User: An aspartate sits beside a hydrophobic patch on the helices of this target, an LXG domain-containing protein.

Target sequence: MQKYRDIMVQVIDLTSTMIEGTTHMQVLLKEGKFEQSIILFEDVMKAYAAVERSVAPVLVELEQEDVQGQLVKVRESLELVVSAFEKKEFAHSKELLQFGLIPALKKTEAQFTNAFSTYLVS

Starting nanobody: QVQLVESGGGLVQPGGSLRLSCAASGSILSRFLEGWYRQAPGKQRELVAHIGLRGITNYADSVKGRFTISRDNAKNTVYLQMNSLKPEDTAVYYCNEPPPPSELFRRALPLLQDSWGQGTQVTVSS

Backbone model:
């Protein structure tokens, strides 16, 4: 588990950054800056991919099936936002952020914190 | 966990054409965000072409007008059509999820270090 400690810290921090990024997307959408929001969303998706790949072996070794399932829910929420942007449904994308993706990310951050807490205390 | 499989490389004469394919599964990016990169012997890996969420494409100056990136969402496949090939195009070509470009997400870079596949060799004989 010591070898995963850096990954645990990094994925929690990156998930928090994704929450910050998606919150900024809400501001961009409210201001009508749709293309800037789409560009930021691409970065959020890249960050999610990094989290997903890096944390996978940790979740398997810790037998954290509930957290694995939560990551699927985040991916599904991301796919809904992608679909809304492709269709230029920006009002719908705001709803998907507020009621879907951002809550899913916050729950994921909490689950990472809970699952990793005993390994991060020195 | 993400499997990125490049194909379509080979040996071709200058002026020839090749079409590269990238198939992936298990990643949101394989459907919507793809980049093609290349690495020649002794050189750093460089971006060749990128296709974004809305289908907006970007190309390296050295390939503009000769290469075309495209996506088939039904097949979860991204293509790189390479025309008018030159000896300097000789490299191993990779499709991959590009690292986050923004300052906000720079911390993702260490986590992306091992996301590259085996690549596909393109050789243009002089």
């Amino acid at each position: 588990m010591q070898k995963y400690r850096d990954i645990m810290v990094q994925v929690i921090d990156l998930t928090s950054t994704m929450i910050e990024g998606t919150t900024h997307m809400q501001v961009l959408l409210k201001e009508g800056k749709f293309e800037q929001s789409i560009i930021l969303f691409e970065d959020v998706m890249k960050a999610y991919a990094a989290v997903e790949r890096s944390v996978a072996p940790v979740l398997v070794e810790l037998e954290q099936e509930d957290v694995q399932g939560q990551l699927v829910k985040v991916r599904e929420s991301l796919e809904l936002v992608v679909s809304a942007f492709e269709k230029k449904e920006f009002a719908h994308s705001k709803e998907l952020l507020q009621f879907g993706l951002i809550p899913a990310l916050k729950k994921t951050e909490a689950q990472f914190t809970n699952a990793f807490s005993t390994y991060l205390v020195s | 966990q993400v499997q990125l499989v490049e194909s379509g490389g080979g040996l071709v004469q200058p002026g020839g054409s090749l079409r590269l394919s990238c198939a992936a599964s298990g990643s949101i990016l394989s459907r919507f965000l793809e980049g093609w990169y290349r690495q020649a012997p002794g050189k750093q890996r460089e971006l060749v072409a990128h296709i974004g969420l809305r289908g907006i494409t970007n190309y390296a100056d050295s390939v503009k007008g000769r290469f075309t990136i495209s996506r088939d969402n039904a097949k979860n496949t991204v293509y790189l059509q390479m025309n008018s090939l030159k000896p300097e195009d000789t490299a191993v070509y990779y499709c991959n999820e590009p690292p986050p470009p923004s300052e906000l997400f720079r911390r993702a870079l260490p986590l992306l270090q091992d996301s590259w596949g085996q690549g596909t060799q393109v050789t243009v004989s002089s």

Where does the nanobody sit?

Model: Its CDR3 loop is modelled over that aspartate, the target's Asp43, with CDR1 and CDR2 around the target's Glu42 and Met45. Numbering is sequential along each chain. Structures and rankings alike are predictions, with no assay behind them. Each trial mutates the reference, the best nanobody so far, and replaces it only by ranking better.

User: What does Leu53→Gly do in CDR2?

Model: It ranks worse. Leu53 lies against target Glu42, Val82 and Phe85, and its backbone hydrogen-bonds to Glu42. With glycine the nanobody cannot be placed reliably, perhaps because that largely hydrophobic surface needs a fitting side chain.

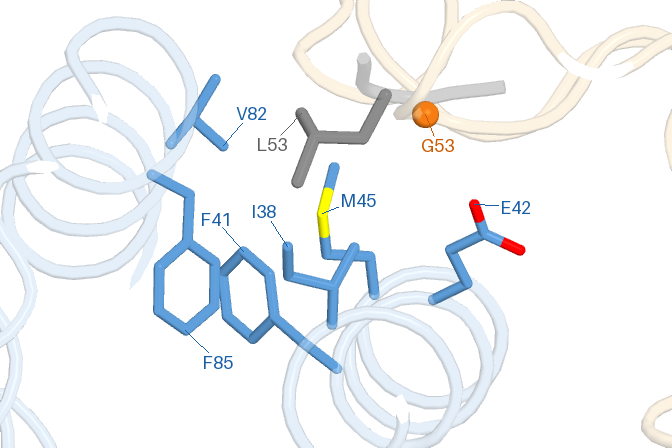
Leu53→Gly near target Glu42, Val82 and Phe85, with the old side chain gray, the new orange and the target's residues blue. These views use one predicted model apiece and draw its polar contacts as dashes; some don't hold up in repeat predictions, and the text doesn't count them.

User: And Ser102→Gly in CDR3?

Model: This ranks worse too. Ser102 hydrogen-bonds to target Asp43. Glycine has no hydroxyl and may loosen the loop, though its pose is too uncertain to tell.

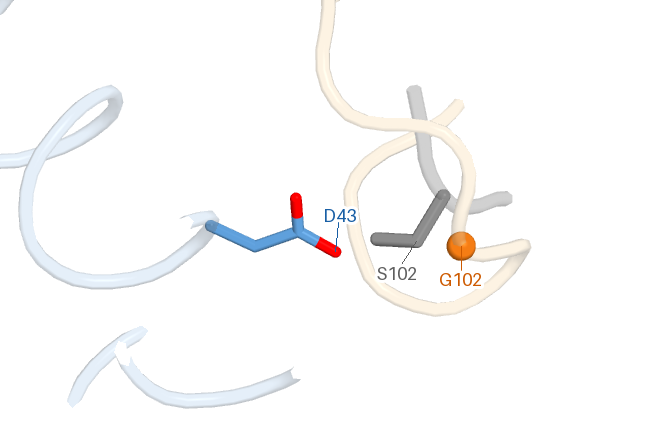
Ser102→Gly beside target Asp43.

User: How about Ser27→Gly + Leu53→Tyr + Leu104→Tyr?

Model: The trio ranks worse. Ser27 in CDR1 only grazes the target, while Leu104 in CDR3 rests on target Thr17. Tyrosine may be too bulky in place of either leucine, but no dependable pose emerges to show it.

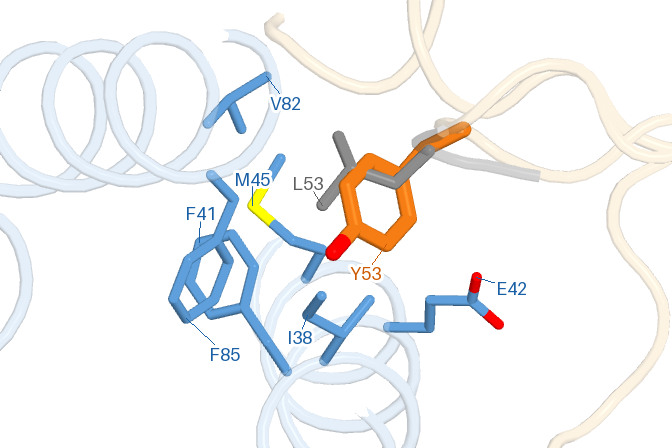
Leu53→Tyr near target Glu42, Val82 and Phe85.

User: What about Pro101→Ser + Ser102→Asn?

Model: The pair ranks better and becomes the reference. Where proline rested against target Asp43 and Lys46, Ser101 hydrogen-bonds to Asp43, with a backbone bond as well. Asn102 also makes a backbone hydrogen bond with Asp43 and reaches target Leu40. Unlike proline, these residues have hydrogen-bond donors for a carboxylate, which plausibly helps.

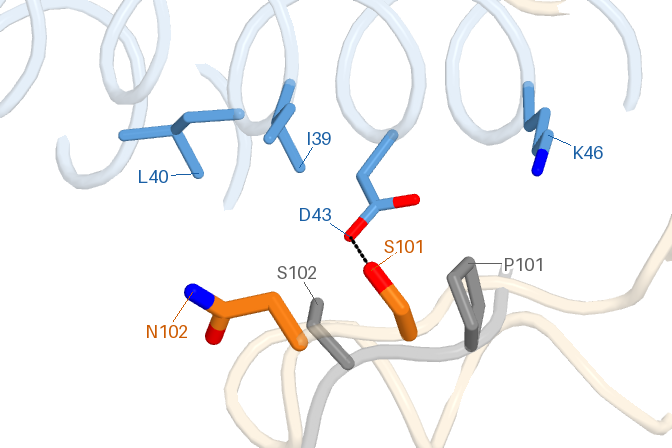
Pro101→Ser + Ser102→Asn with target Leu40, Asp43 and Lys46.

User: Next, Leu53→Val + Arg54→Asp + Phe105→Thr?

Model: It ranks worse, and the pose becomes uncertain. Valine shortens the side chain at 53, aspartate puts a like charge where Arg54 pairs with target Glu35, and threonine removes the CDR3 ring lying among target Thr17, Met18, Val44 and Ala47. Any of these could be responsible.

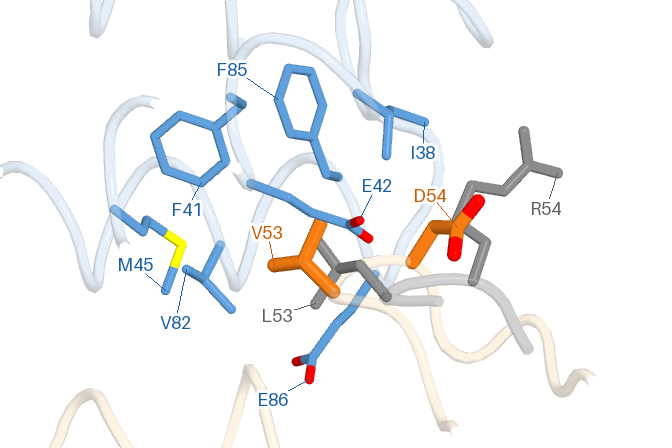
Leu53→Val + Arg54→Asp near target Ile38, Glu42 and Phe85.

User: What happens with Gln113→Pro?

Model: It ranks better and is carried forward. Gln113 in CDR3 has no lasting contact, and proline only brushes target Arg53 and Ser54. Elsewhere, the nanobody's Leu33 regains target Met45, while Ser101 keeps only its backbone bond to Asp43. The effect seems indirect, possibly a stiffer loop.

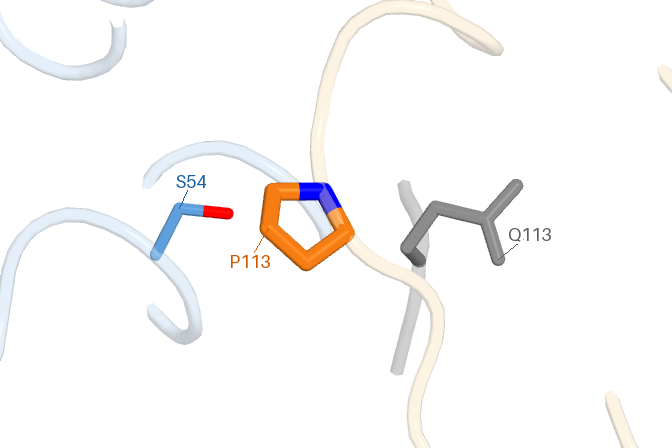
Gln113→Pro near target Ser54, with the old binder laid onto the new pose.

User: And Gly52→Ile + Leu104→Ile?

Model: That trial ranks far worse. Ile52 in CDR2 presses on target Glu42, which glycine only skims, and Ile104 keeps target Thr17 but loses Glu20. The salt bridge from Arg54 to target Glu35 also disappears, so added bulk may be displacing CDR2.

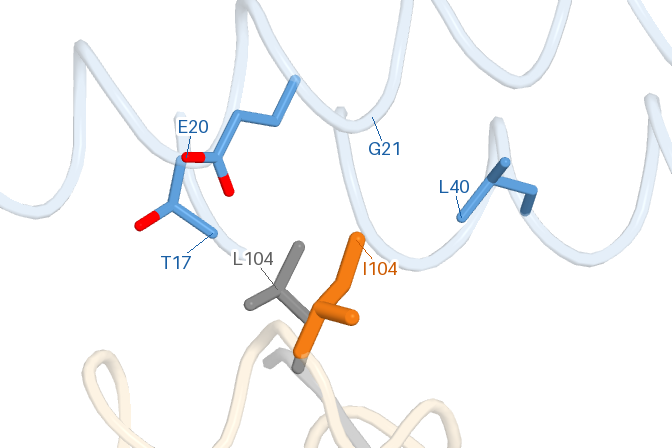
Leu104→Ile near target Thr17 and Glu20.

User: How does Gly26→Arg + Phe105→Trp fare?

Model: It ranks far worse, with no trustworthy pose. Gly26 has a backbone hydrogen bond with target Arg75, where another arginine could be repelled. Phe105 is enclosed by target Leu14, Met18, Leu40, Val44 and Ala47, a pocket that may be too small for tryptophan.

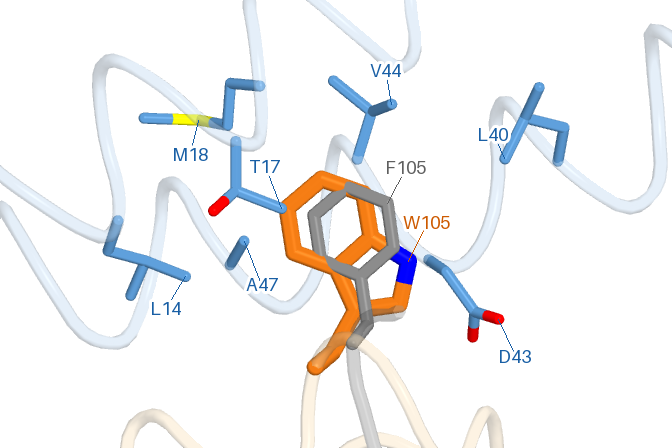
Phe105→Trp among target Leu14, Met18, Val44 and Ala47.

User: What of Arg31→Ile + Ile56→Arg?

Model: This ranks better, giving a new reference. In CDR1, Arg31 no longer holds its starting salt bridge to target Glu79, and isoleucine finds no partner either. In CDR2, Arg56 replaces an unengaged isoleucine, forms salt bridges with target Glu35 and Glu42, and lies along Ile39. A positive charge suits that acidic stretch, although neither mutation is tested alone.

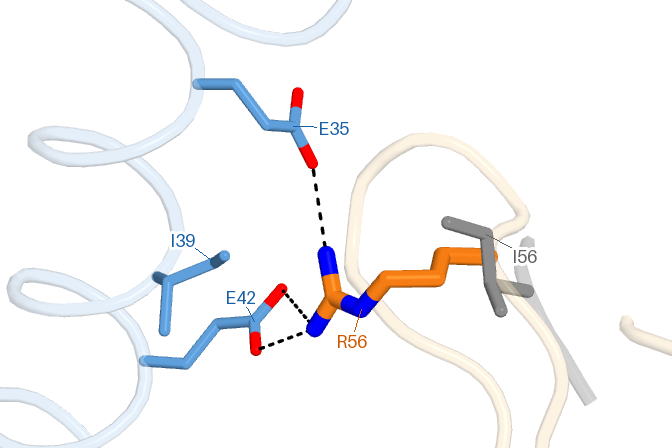
Ile56→Arg with target Glu35, Ile39 and Glu42.

User: And Ala108→Leu + Leu111→Ala + Pro113→Gln?

Model: It ranks about level, so the reference stands. Leu108 settles against target Leu14 and Thr17, where alanine makes only light contact. Ala111 gives up most of leucine's contact with target Gln10, and Gln113 undoes the helpful proline. Gains and losses may cancel.

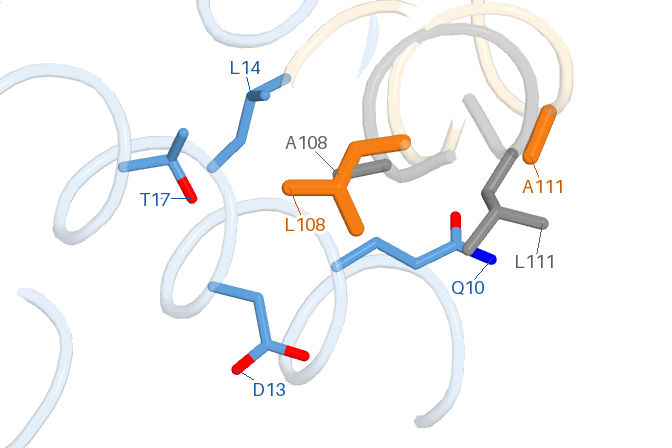
Ala108→Leu + Leu111→Ala near target Gln10, Leu14 and Thr17.

User: What does Phe105→Ser + Ser115→Asn give?

Model: A design that ranks far worse. Ser105 hydrogen-bonds to target Asp43 but vacates the hydrophobic pocket, and Asn115 loses serine's contact with target Arg53. The emptied pocket is the likelier cost, since a small polar group cannot fill it.

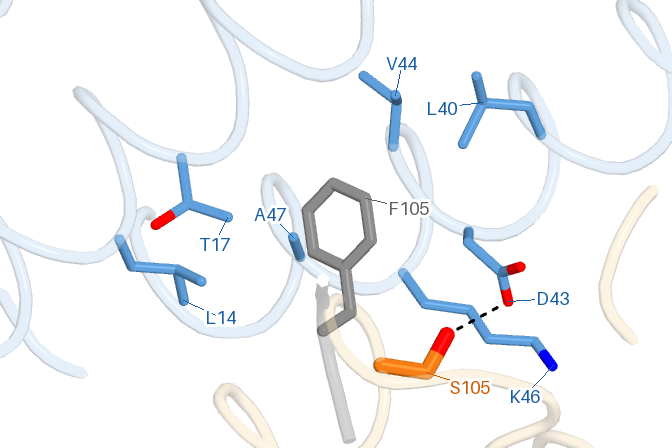
Phe105→Ser near target Leu14, Asp43, Val44 and Ala47.

User: And Ser27→Arg?

Model: The ranking hardly moves, and the mutation is not kept. Neither residue engages the target consistently, so the charge seems to find no partner.

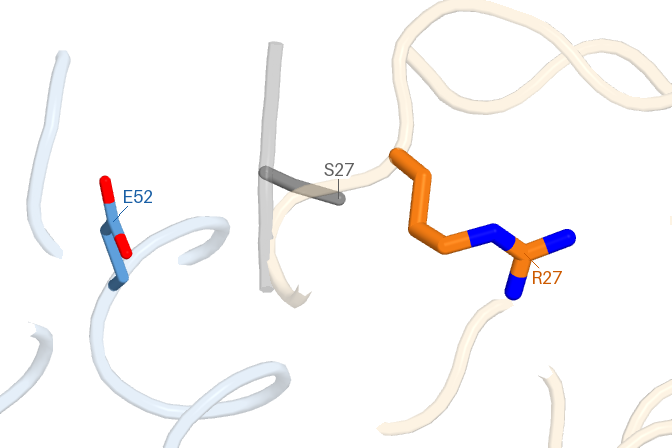
Ser27→Arg near target Glu52.

User: How about Asn102→Gly + Leu111→Pro?

Model: Together they rank far worse. Gly102 keeps the backbone bond to target Asp43 but loses Leu40, and Pro111 only grazes target Gln10, where leucine rests firmly. Glycine at 102 also ranks worse on its own in the starting design, suggesting that a side chain matters there.

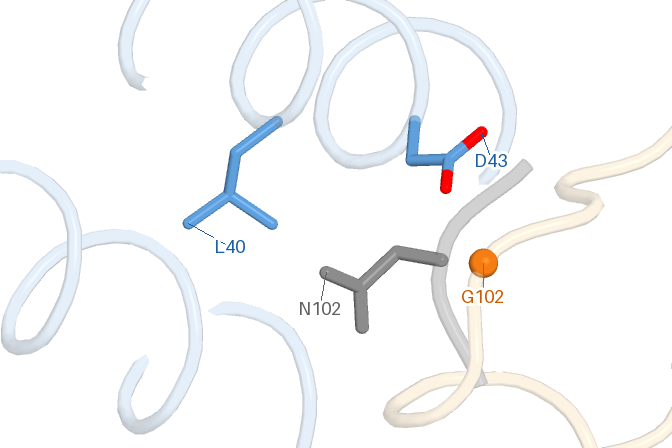
Asn102→Gly beside target Leu40 and Asp43.

User: What about Phe32→Tyr + Arg54→Met + Ala108→Leu?

Model: The set ranks better and becomes the reference. Phe32 in CDR1 only brushes target Met45, whereas tyrosine lies against target Val82 and hydrogen-bonds to Glu86. Met54 removes a positive charge near target Lys88, keeps Ile38 and adds Phe85 and Glu86. Leu108 again covers target Leu14 and Thr17. Each looks favorable, but their shares cannot be separated.

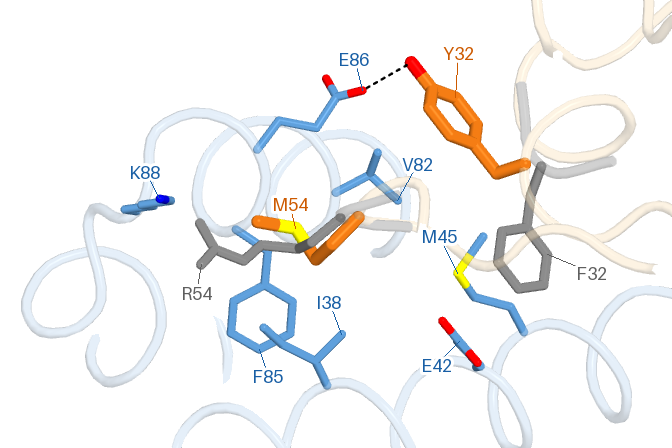
Arg54→Met + Phe32→Tyr with target Ile38, Val82, Phe85, Glu86 and Lys88.

User: And Glu103→Pro?

Model: It ranks far worse. Neither residue has a stable target contact, so direct interactions don't explain it. Nearby, Phe105 loses target Leu14 and Leu108 loses target Thr17, hinting that proline distorts CDR3.

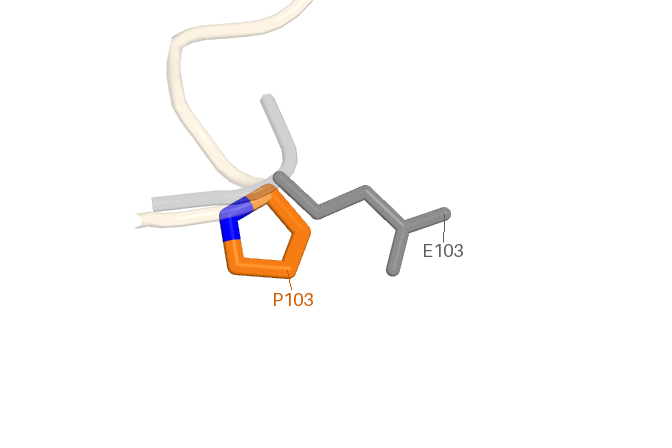
Glu103→Pro, with no target residue close enough to be drawn.

User: What does Leu33→Val + Leu109→Val do?

Model: This pair ranks far worse. Leu33 in CDR1 spans target Glu42, Met45 and Lys46, but valine reaches only Glu42. Leu109 in CDR3 meets target Leu14, Lys46 and Ala47, all lost with valine. The shorter side chains apparently fall short.

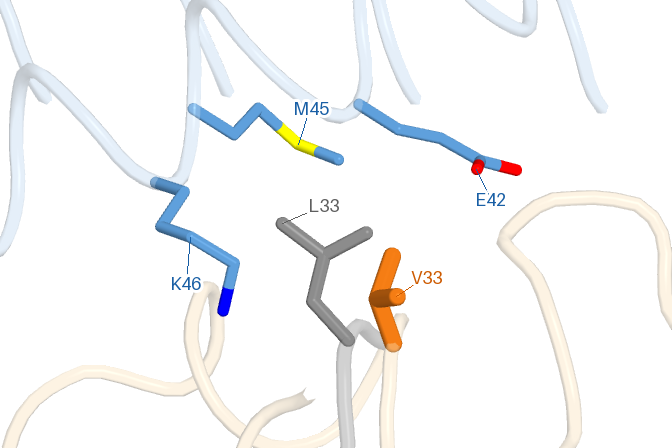
Leu33→Val near target Glu42, Met45 and Lys46.

User: And Leu33→Met + Gly52→Phe?

Model: The result ranks worse. Methionine preserves leucine's contacts, while Phe52 leans on target Glu42. Leu53 loses target Ile38 and Phe85, and Arg56 loses its salt bridge to target Glu35. As with isoleucine, bulk at 52 may shift CDR2.

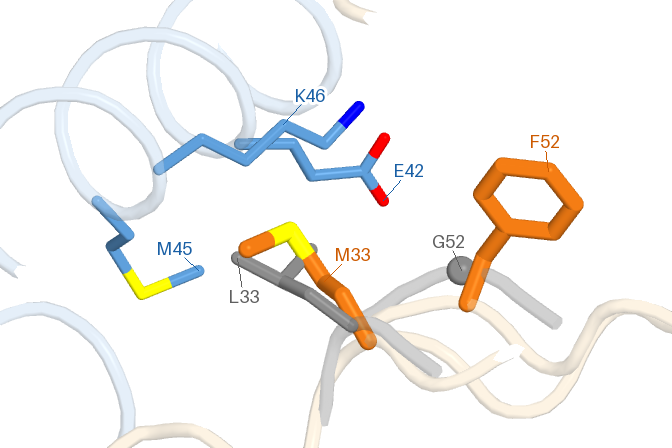
Leu33→Met + Gly52→Phe near target Glu42, Met45 and Lys46.

User: Which design is best overall?

Model: The one carrying Arg31→Ile + Phe32→Tyr + Arg54→Met + Ile56→Arg + Pro101→Ser + Ser102→Asn + Ala108→Leu + Gln113→Pro. It ranks far better than the start, and its interface is predicted with confidence.

Its sequence: QVQLVESGGGLVQPGGSLRLSCAASGSILSIYLEGWYRQAPGKQRELVAHIGLMGRTNYADSVKGRFTISRDNAKNTVYLQMNSLKPEDTAVYYCNEPPPSNELFRRLLPLLPDSWGQGTQVTVSS

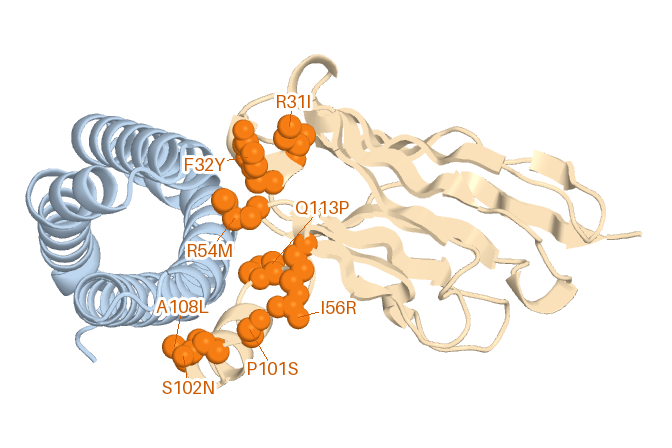
The final complex, target pale blue and binder pale orange, with side chains that differ from the start as orange spheres.

User: What does this target want from a binder?

Model: The predictions favor hydrophobic side chains of fitting size, with polar partners for the target's acids. In CDR3, that means Phe105 in the pocket by target Met18 and Val44, leucines at 108 and 109 over target Leu14, Ser101 and Asn102 at target Asp43, and proline at 113. In CDR2, they favor Leu53 and uncharged Met54 against target Ile38 and Phe85, with Arg56 facing target Glu35. In CDR1, they favor a long hydrophobic residue at 33 over target Met45, and Tyr32 reaching target Glu86.

They disfavor glycine at 53 or 102 and proline at 103. On the weaker evidence of combined mutations, they also argue against bulk at 52, resizing Phe105, and shortening Leu33 and Leu109.